Scientist: A phenylalanine sits amid this site, with aliphatic side chains around it and arginines nearby. The target is a putative LRR receptor-like serine/threonine-protein kinase from Pentapetalae, or a portion of it.

Its sequence is: MDLSILSQEKFSCNHYKLRFAILVAVIALESVKKSLENPPHDWNGDPCFPSQYSWTGVTCSEGPRIRVVSLNLSNMGLSGSLSPSVANLTALTNIWLGNNSLSGSIPDLSSLKRLEILHLEDNQFSGEIPSSLGSIDSLQEL

The starting minibinder, 84 residues long, is: LKEFEEIINENIDDSTAKKIVRDFFSRVTDKLKSSGGKLSLDEVVEDVGEAIEDEYDVDSLSYEVKEFVNEGVKAAIRYLMENQ

Here is the predicted structure of the unmutated complex.
């Protein structure tokens, strides 16, 4: 599959639609990408469009207001840290980061009011789990 | 605020794109402040962005102007994330 063709199609057409609503997620994911030492290779361009070529590990909602709803990077050999900017992805319901080599502290995720699943097992995170996680009423699995 | 205005002037060479990005930045900043921390940046950007897309008929802009708007709005969001 030639990913360079997709990049040209995304940006060469006059009918492409600006989507301000997704740009917070784009910037937050750029920060997450920078905090990883070996991010997925396809983390370039739009994380959600076209939908069949969304970023590895990123799941986007359907409908008129596309949001990032799931981040699954489990067992991908990732190293580096988890950027606090992940907390700007306020539509997230699931975060799977298990079985990697992530280090540093776990950021404050209390803004993620829709979060149901947070898996961080089998990493190299330091420090305590932030007590603010207890304020996330939707959280079912930690 | 002064620092972001300089970023706009140095990086956007289109008067329409500058106007849109300034309006975006101003409305987001004002809404975040007036919310007293109750609205997230994501929520405010969604609301303000939708209004601006309608008011300026952003879909009808040329490709080059859309690129300036897109990059300028991303710069505004990055600025707000870093200065909170």
């Amino acid at each position: 599959m030639d990913l360079s063709i997709l990049s040209q199609e995304k940006f060469s057409c006059n009918h492409y639609k600006l989507r301000f609503a997704i740009l917070v997620a784009v910037i937050a994911l750029e920060s997450v990408k920078k905090s990883l030492e070996n991010p997925p290779h396809d983390w370039n361009g739009d994380p959600c469009f076209p939908s069949q070529y969304s970023w590895t590990g990123v799941t986007c909602s359907e409908g008129p207001r596309i949001r990032v709803v799931s981040l699954n990077l489990s067992n991908m050999g990732l190293s580096g840290s988890l950027s606090p900017s992940v907390a700007n992805l306020t539509a997230l319901t699931n975060i799977w980061l298990g079985n990697n080599s992530l280090s540093g502290s776990i950021p404050d995720l209390s803004s993620l009011k829709r979060l149901e699943i947070l898996h961080l097992e089998d990493n190299q995170f330091s420090g305590e789990i932030p007590s603010s996680l207890g304020s996330i009423d939707s959280l079912q699995e930690l | 605020l002064k620092e972001f205005e300089e970023i706009i002037n140095e990086n956007i060479d289109d008067s329409t794109a500058k106007k849109i990005v300034r309006d975006f930045f101003s409305r987001v900043t004002d809404k975040l402040k007036s919310s007293g921390g109750k609205l997230s940046l994501d929520e405010v950007v969604e609301d303000v962005g939708e209004a601006i897309e309608d008011e300026y008929d952003v879909d009808s802009l040329s490709y080059e102007v859309k690129e300036f708007v897109n990059e300028g709005v991303k710069a505004a969001i990055r600025y707000l994330m870093e200065n909170q």

How do they meet?

Colleague: Every structure and binding effect here is computed, not measured. Binder helices 3 and 4 cover the target's Leu18, Phe20, Leu23, Val24 and Ile27. Acids on helix 3 face target Arg65 and Arg67, while helix 4 reaches target Tyr16 and Glu30. Each variant is built on, and compared with, the best design so far, the template.

Scientist: What would you anticipate from the binder substitutions K74D and R78Q?

Colleague: A steep predicted decline, with no reliable docking. In the template, both helix 4 residues lie against target Ile27, and Arg78 pairs with target Glu30. Removing two positive charges and adding an acid near that glutamate probably turns attraction into repulsion.

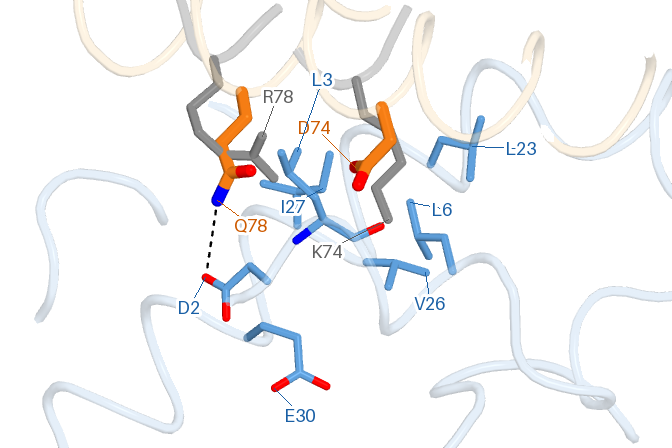
K74D and R78Q near target Leu23, Ile27 and Glu30, with old side chains gray, new ones orange and target residues blue. Throughout, dashed lines are the polar contacts of just the one model drawn; the text follows the consensus of the predictions, so the two can differ.

Scientist: Would E46D with Y63F be a stronger or weaker candidate?

Colleague: Neither; it is modelled as equivalent, so the template stays. On helix 3, the shorter Asp46 keeps a salt bridge to target Arg65 but lets go of Arg67 and Ala21. On helix 4, Phe63 lacks the tyrosine's contact with target Tyr16. Those contacts seem dispensable.

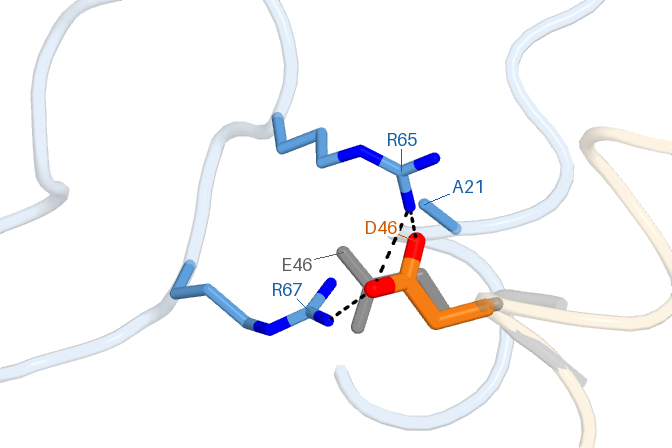
E46D beside target Ala21, Arg65 and Arg67.

Scientist: Is E46D with V73E harmful or helpful?

Colleague: Very harmful, by prediction, and no convincing complex emerges. Val73 on helix 4 normally rests on target Phe20 and Leu23. Since the previous variant tolerates Asp46, the likelier cause is burying a glutamate, which must shed its water there without a charged partner.

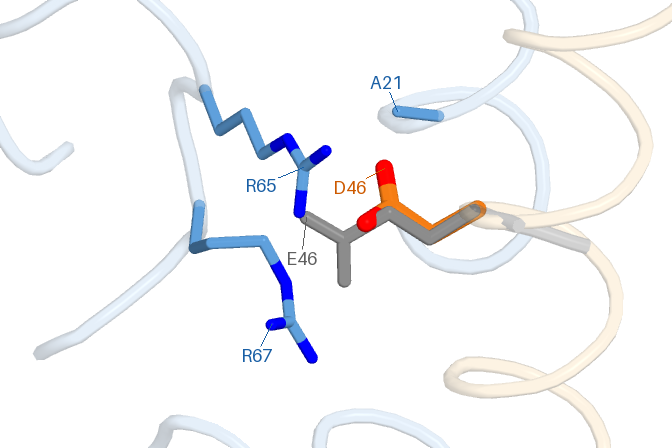
E46D, overlaid on the template's pose, near target Ala21, Arg65 and Arg67.

Scientist: E50Q with R78Y: tighter, looser or the same?

Colleague: Looser, as computed. Gln50 on helix 3 gives up the salt bridge to target Arg65, and binder Tyr78 loses the one to target Glu30, only grazing Ile27. Other contacts with target Tyr16, Phe20 and Ile27 also go. Either lost charge could matter.

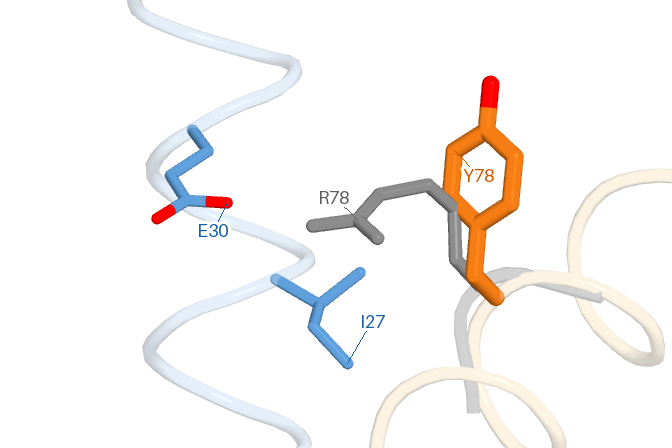
R78Y beside target Ile27 and Glu30.

Scientist: What's the verdict on L41R with K66R?

Colleague: Strongly unfavourable in the prediction, which cannot place the binder reliably. Leu41 on helix 3 only brushes target Val24, while Lys66 on helix 4 hydrogen-bonds to the backbone of target Tyr16 and touches Leu18. A charge near the nonpolar patch or a bulkier group against that loop might be responsible.

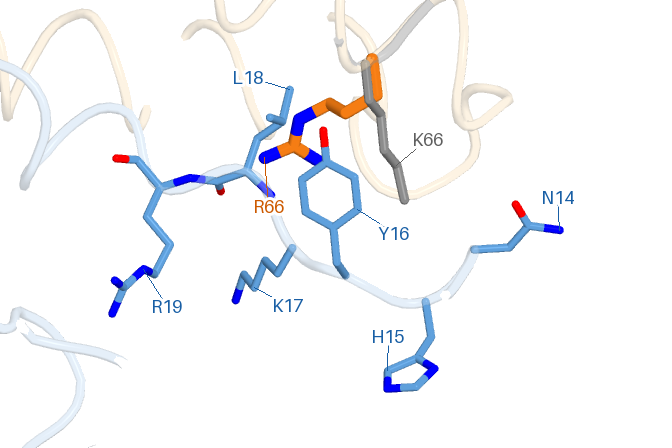
K66R, overlaid on the template's pose, near target Tyr16, Lys17 and Leu18.

Scientist: What would you expect from K74R with M81A?

Colleague: A large computed decline, leaving the binding mode uncertain. Binder Lys74 lies along target Leu23 and Ile27, and Met81, late in helix 4, covers target Val24, Ile27, Ala28 and Asn88. Alanine offers less surface and arginine may fit differently, but their effects can't be separated.

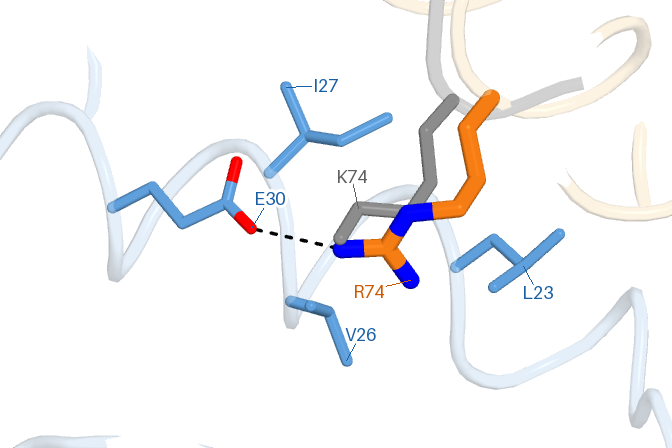
K74R near target Leu23, Val26, Ile27 and Glu30.

Scientist: Does S40N with V45L make a stronger or weaker candidate?

Colleague: Much weaker, the prediction suggests, with no dependable placement. Binder Ser40, in a loop, only skims target Thr90, whereas Val45 on helix 3 sits against target Val24. Leucine may be too long for that space, though the loop substitution could contribute.

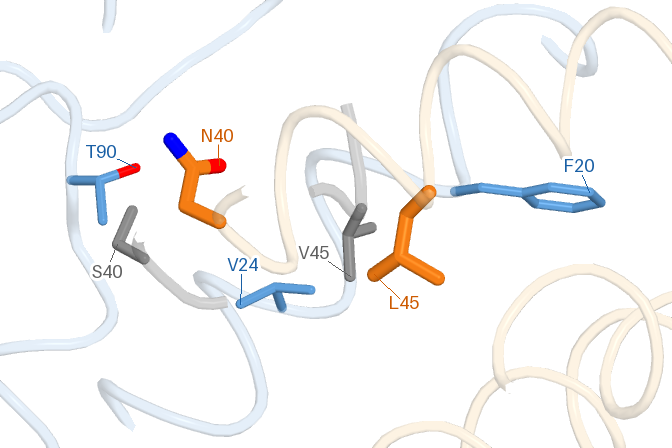
V45L and S40N near target Phe20, Val24 and Thr90.

Scientist: Does E46D with N70R harm or help?

Colleague: It is predicted to help, and becomes the template. On helix 4, Asn70 touches target Leu18, while the longer arginine also reaches Leu23. Binder Asp46 keeps its bridge to target Arg65 but not Arg67. Elsewhere, binder Glu53 gains a bridge to target Arg19, and binder Lys66 leaves target Leu18. Arginine's wider coverage is a plausible cause, although it is never tried alone.

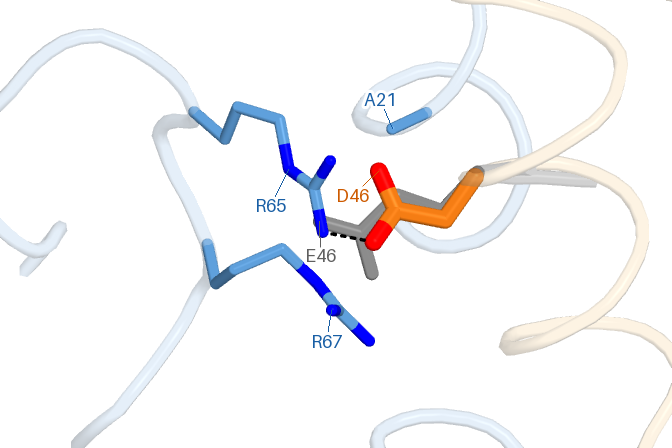
E46D with target Ala21, Arg65 and Arg67.

Scientist: Tighter, looser or the same with Y63V and M81V?

Colleague: About the same, as modelled, so neither is kept. Binder position 63 loses target Tyr16, and position 81 loses target Val24, Ile27 and Asn88. Both ends of helix 4 seem forgiving, which casts some suspicion on K74R in the earlier pairing with M81A.

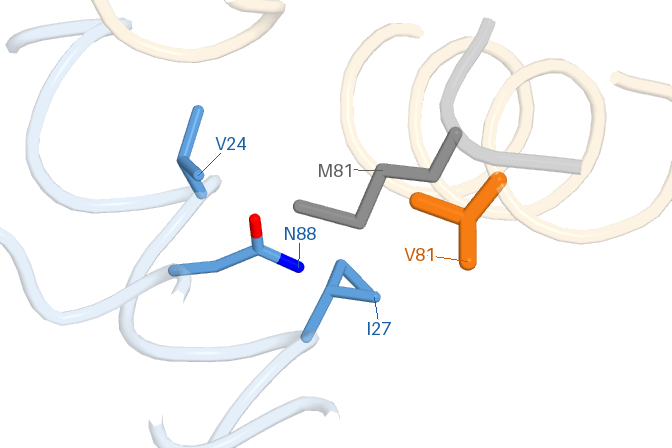
M81V near target Val24, Ile27 and Asn88.

Scientist: And the verdict on D42Q with E50D?

Colleague: Favourable: predicted binding improves, and both join the template. On helix 3, Gln42 trades the aspartate's hydrogen bond with target Thr90 for one to the Ala21 backbone, while touching Val24 and Arg67. Binder Asp50 forms a salt bridge with target Arg65, which Glu50 scarcely reaches in the outgoing template. Better-placed polar groups may outweigh binder Asp46's lost contact with target Ala21.

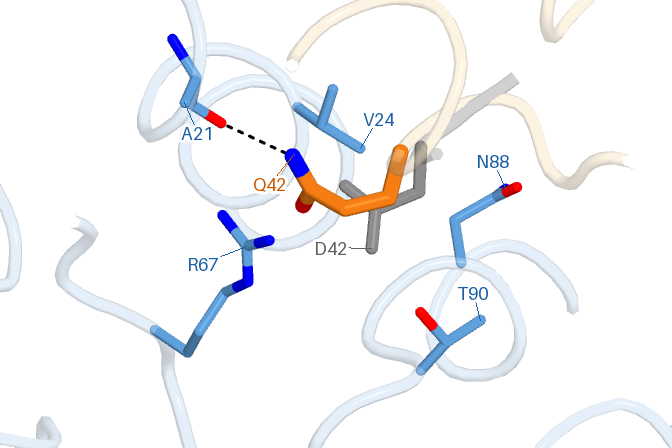
D42Q among target Ala21, Val24, Arg67 and Thr90.

Scientist: What do you anticipate for Y63F with V69I?

Colleague: Essentially no predicted change, and the template stands. Binder Phe63 settles against target Ser12, Cys13 and Tyr16, where tyrosine makes only glancing contact. Ile69 on helix 4 covers target Leu18 and Phe20 as valine does. Lost contacts with target Arg19 may offset any gain.

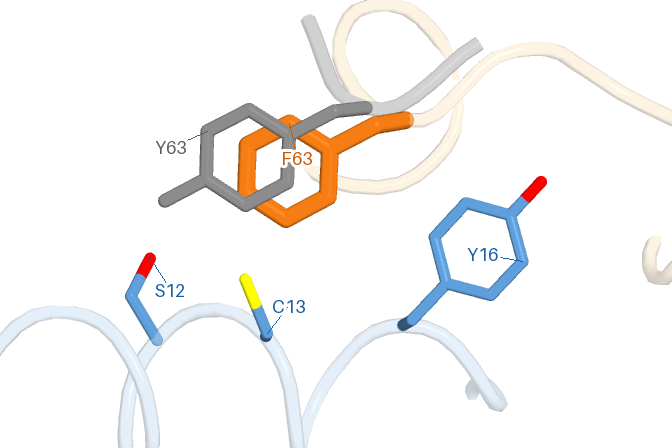
Y63F beside target Ser12, Cys13 and Tyr16.

Scientist: Would K66Y with I77R be stronger or weaker?

Colleague: Far weaker by prediction, with no trustworthy arrangement. Ile77 on helix 4 nestles among target Leu23, Val24 and Ile27, probably a poor home for a charge. Tyrosine may also forfeit binder Lys66's hydrogen bond to the target backbone.

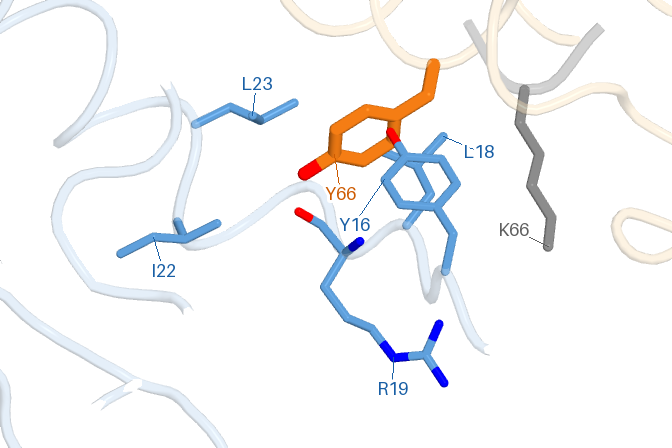
K66Y, overlaid on the template's pose, near target Tyr16, Leu18 and Arg19.

Scientist: Is M81Q with Q84E harmful or helpful?

Colleague: Neither, as computed, so the pair is set aside. Binder Gln81 retains only a light touch on target Val24 and Ile27, and the terminal residue 84 has no lasting contact either way. Methionine's packing again looks optional.

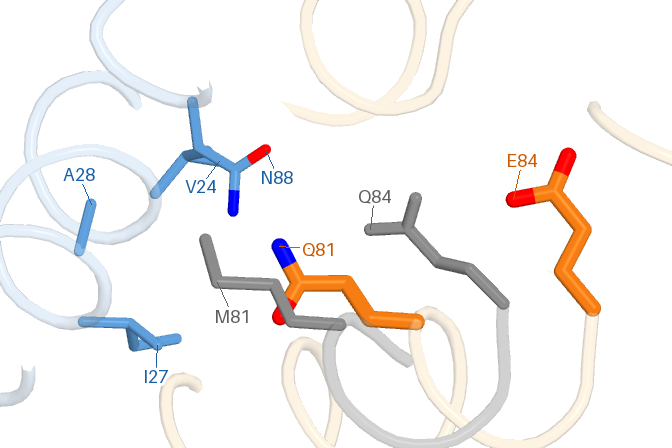
M81Q and Q84E with target Val24, Ile27, Ala28 and Asn88.

Scientist: E67M with M81Q: tighter, looser or the same?

Colleague: Tighter in the model, and both carry forward. On helix 4, Met67 lies against target Tyr16, to which Glu67 offers a hydrogen bond. Binder Arg70 now supplies such a bond and also touches that tyrosine, while binder Asp47 pairs with target Arg65. Gln81 again makes little contact, so the new surroundings of the target's ring are the likelier explanation.

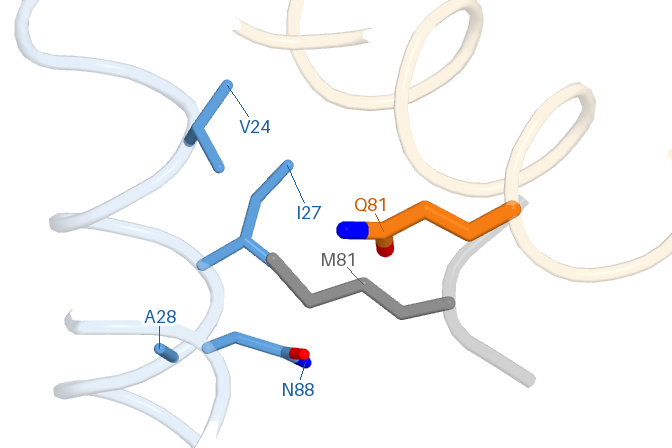
M81Q near target Val24, Ile27, Ala28 and Asn88.

Scientist: What's your verdict on E53P with D59S?

Colleague: Unfavourable, with much weaker expected binding and no settled complex. Glu53 on helix 3 hydrogen-bonds to the backbone of target Phe20, and Asp59 in the following loop pairs with target Arg19. The substitutions remove both carboxylates, and proline may also distort the helix.

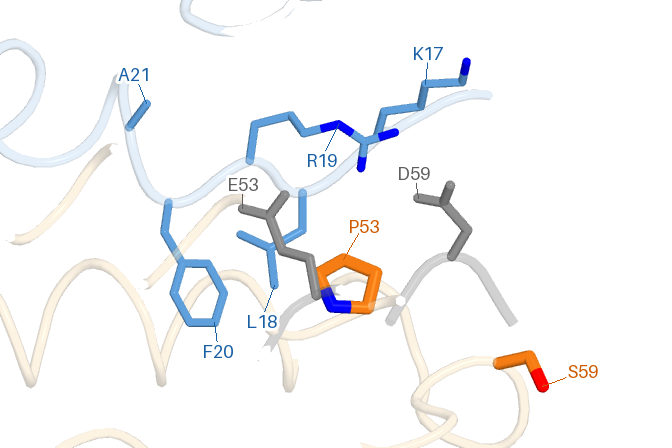
E53P and D59S, overlaid on the template's pose, near target Arg19 and Phe20.

Scientist: What should Y63R with V73I do?

Colleague: Essentially nothing to predicted binding, so the template remains. Binder Arg63 keeps target Ser12 and Cys13 but drops Tyr16. Binder Ile73 preserves valine's contacts with target Phe20 and Leu23, suggesting room for a slightly larger nonpolar group.

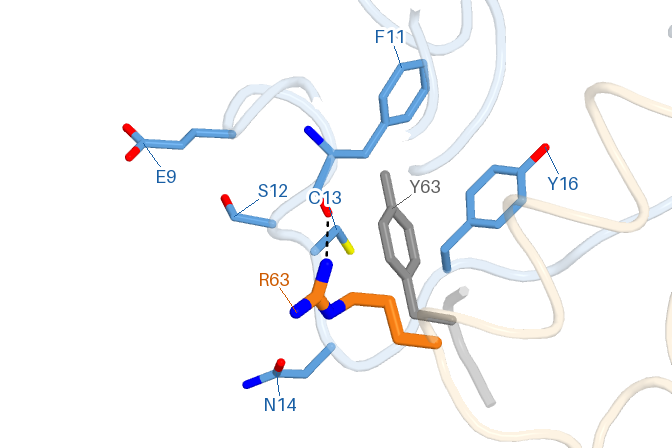
Y63R near target Glu9, Ser12, Cys13 and Tyr16.

Scientist: Is K74I with I77W a stronger or weaker candidate?

Colleague: Much weaker, as modelled, and it is not kept. Binder Ile74 still touches target Leu23 and Ile27 but loses lysine's contact with Val26 and salt bridge to Glu30. Binder Trp77 meets the same residues as isoleucine, yet Val45 parts from target Val24. The bulky ring may wedge the surfaces apart, and the missing charge may add to the cost.

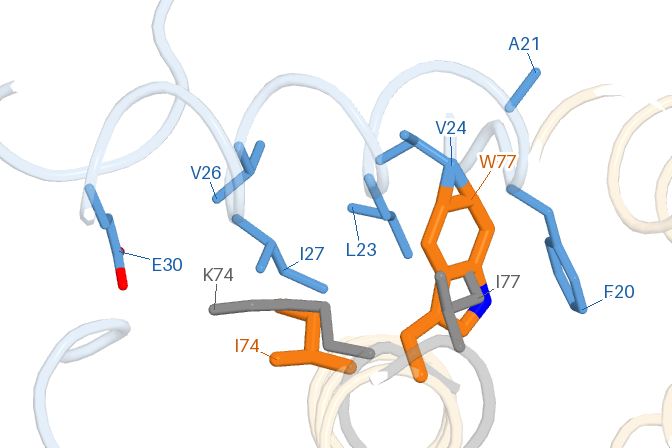
I77W and K74I near target Leu23, Val24, Ile27 and Glu30.

Scientist: Which design comes out best overall?

Colleague: The one carrying D42Q, E46D, E50D, E67M, N70R and M81Q. It is predicted to bind far better than the start, with a confidently modelled interface.

Its sequence is: LKEFEEIINENIDDSTAKKIVRDFFSRVTDKLKSSGGKLSLQEVVDDVGDAIEDEYDVDSLSYEVKMFVREGVKAAIRYLQENQ

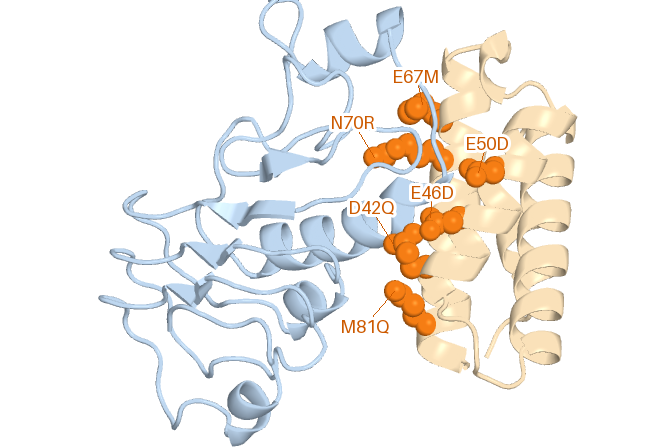
The whole final complex, with the target pale blue, the binder pale orange and side chains that differ from the start as orange spheres.

Scientist: So what does this target want from a binder?

Colleague: The predictions favour modest aliphatic side chains at binder positions 45, 69, 73 and 77, covering the target's patch from Leu18 to Ile27. Around that centre they favour complementary charges: binder aspartates 46, 47 and 50 toward target Arg65, binder Glu53 and Asp59 near target Arg19, and binder Lys74 and Arg78 toward target Glu30. The best design also uses Gln42 and Lys66 to hydrogen-bond to the target backbone, and the long Met67 and Arg70 to flank target Tyr16. Binder positions 63, 81 and 84 appear permissive.

Because the substitutions come in pairs, individual roles remain inferences. Still, the predictions argue against charge or much added bulk in the nonpolar centre, proline in helix 3, and stripping away the salt bridges at the rim.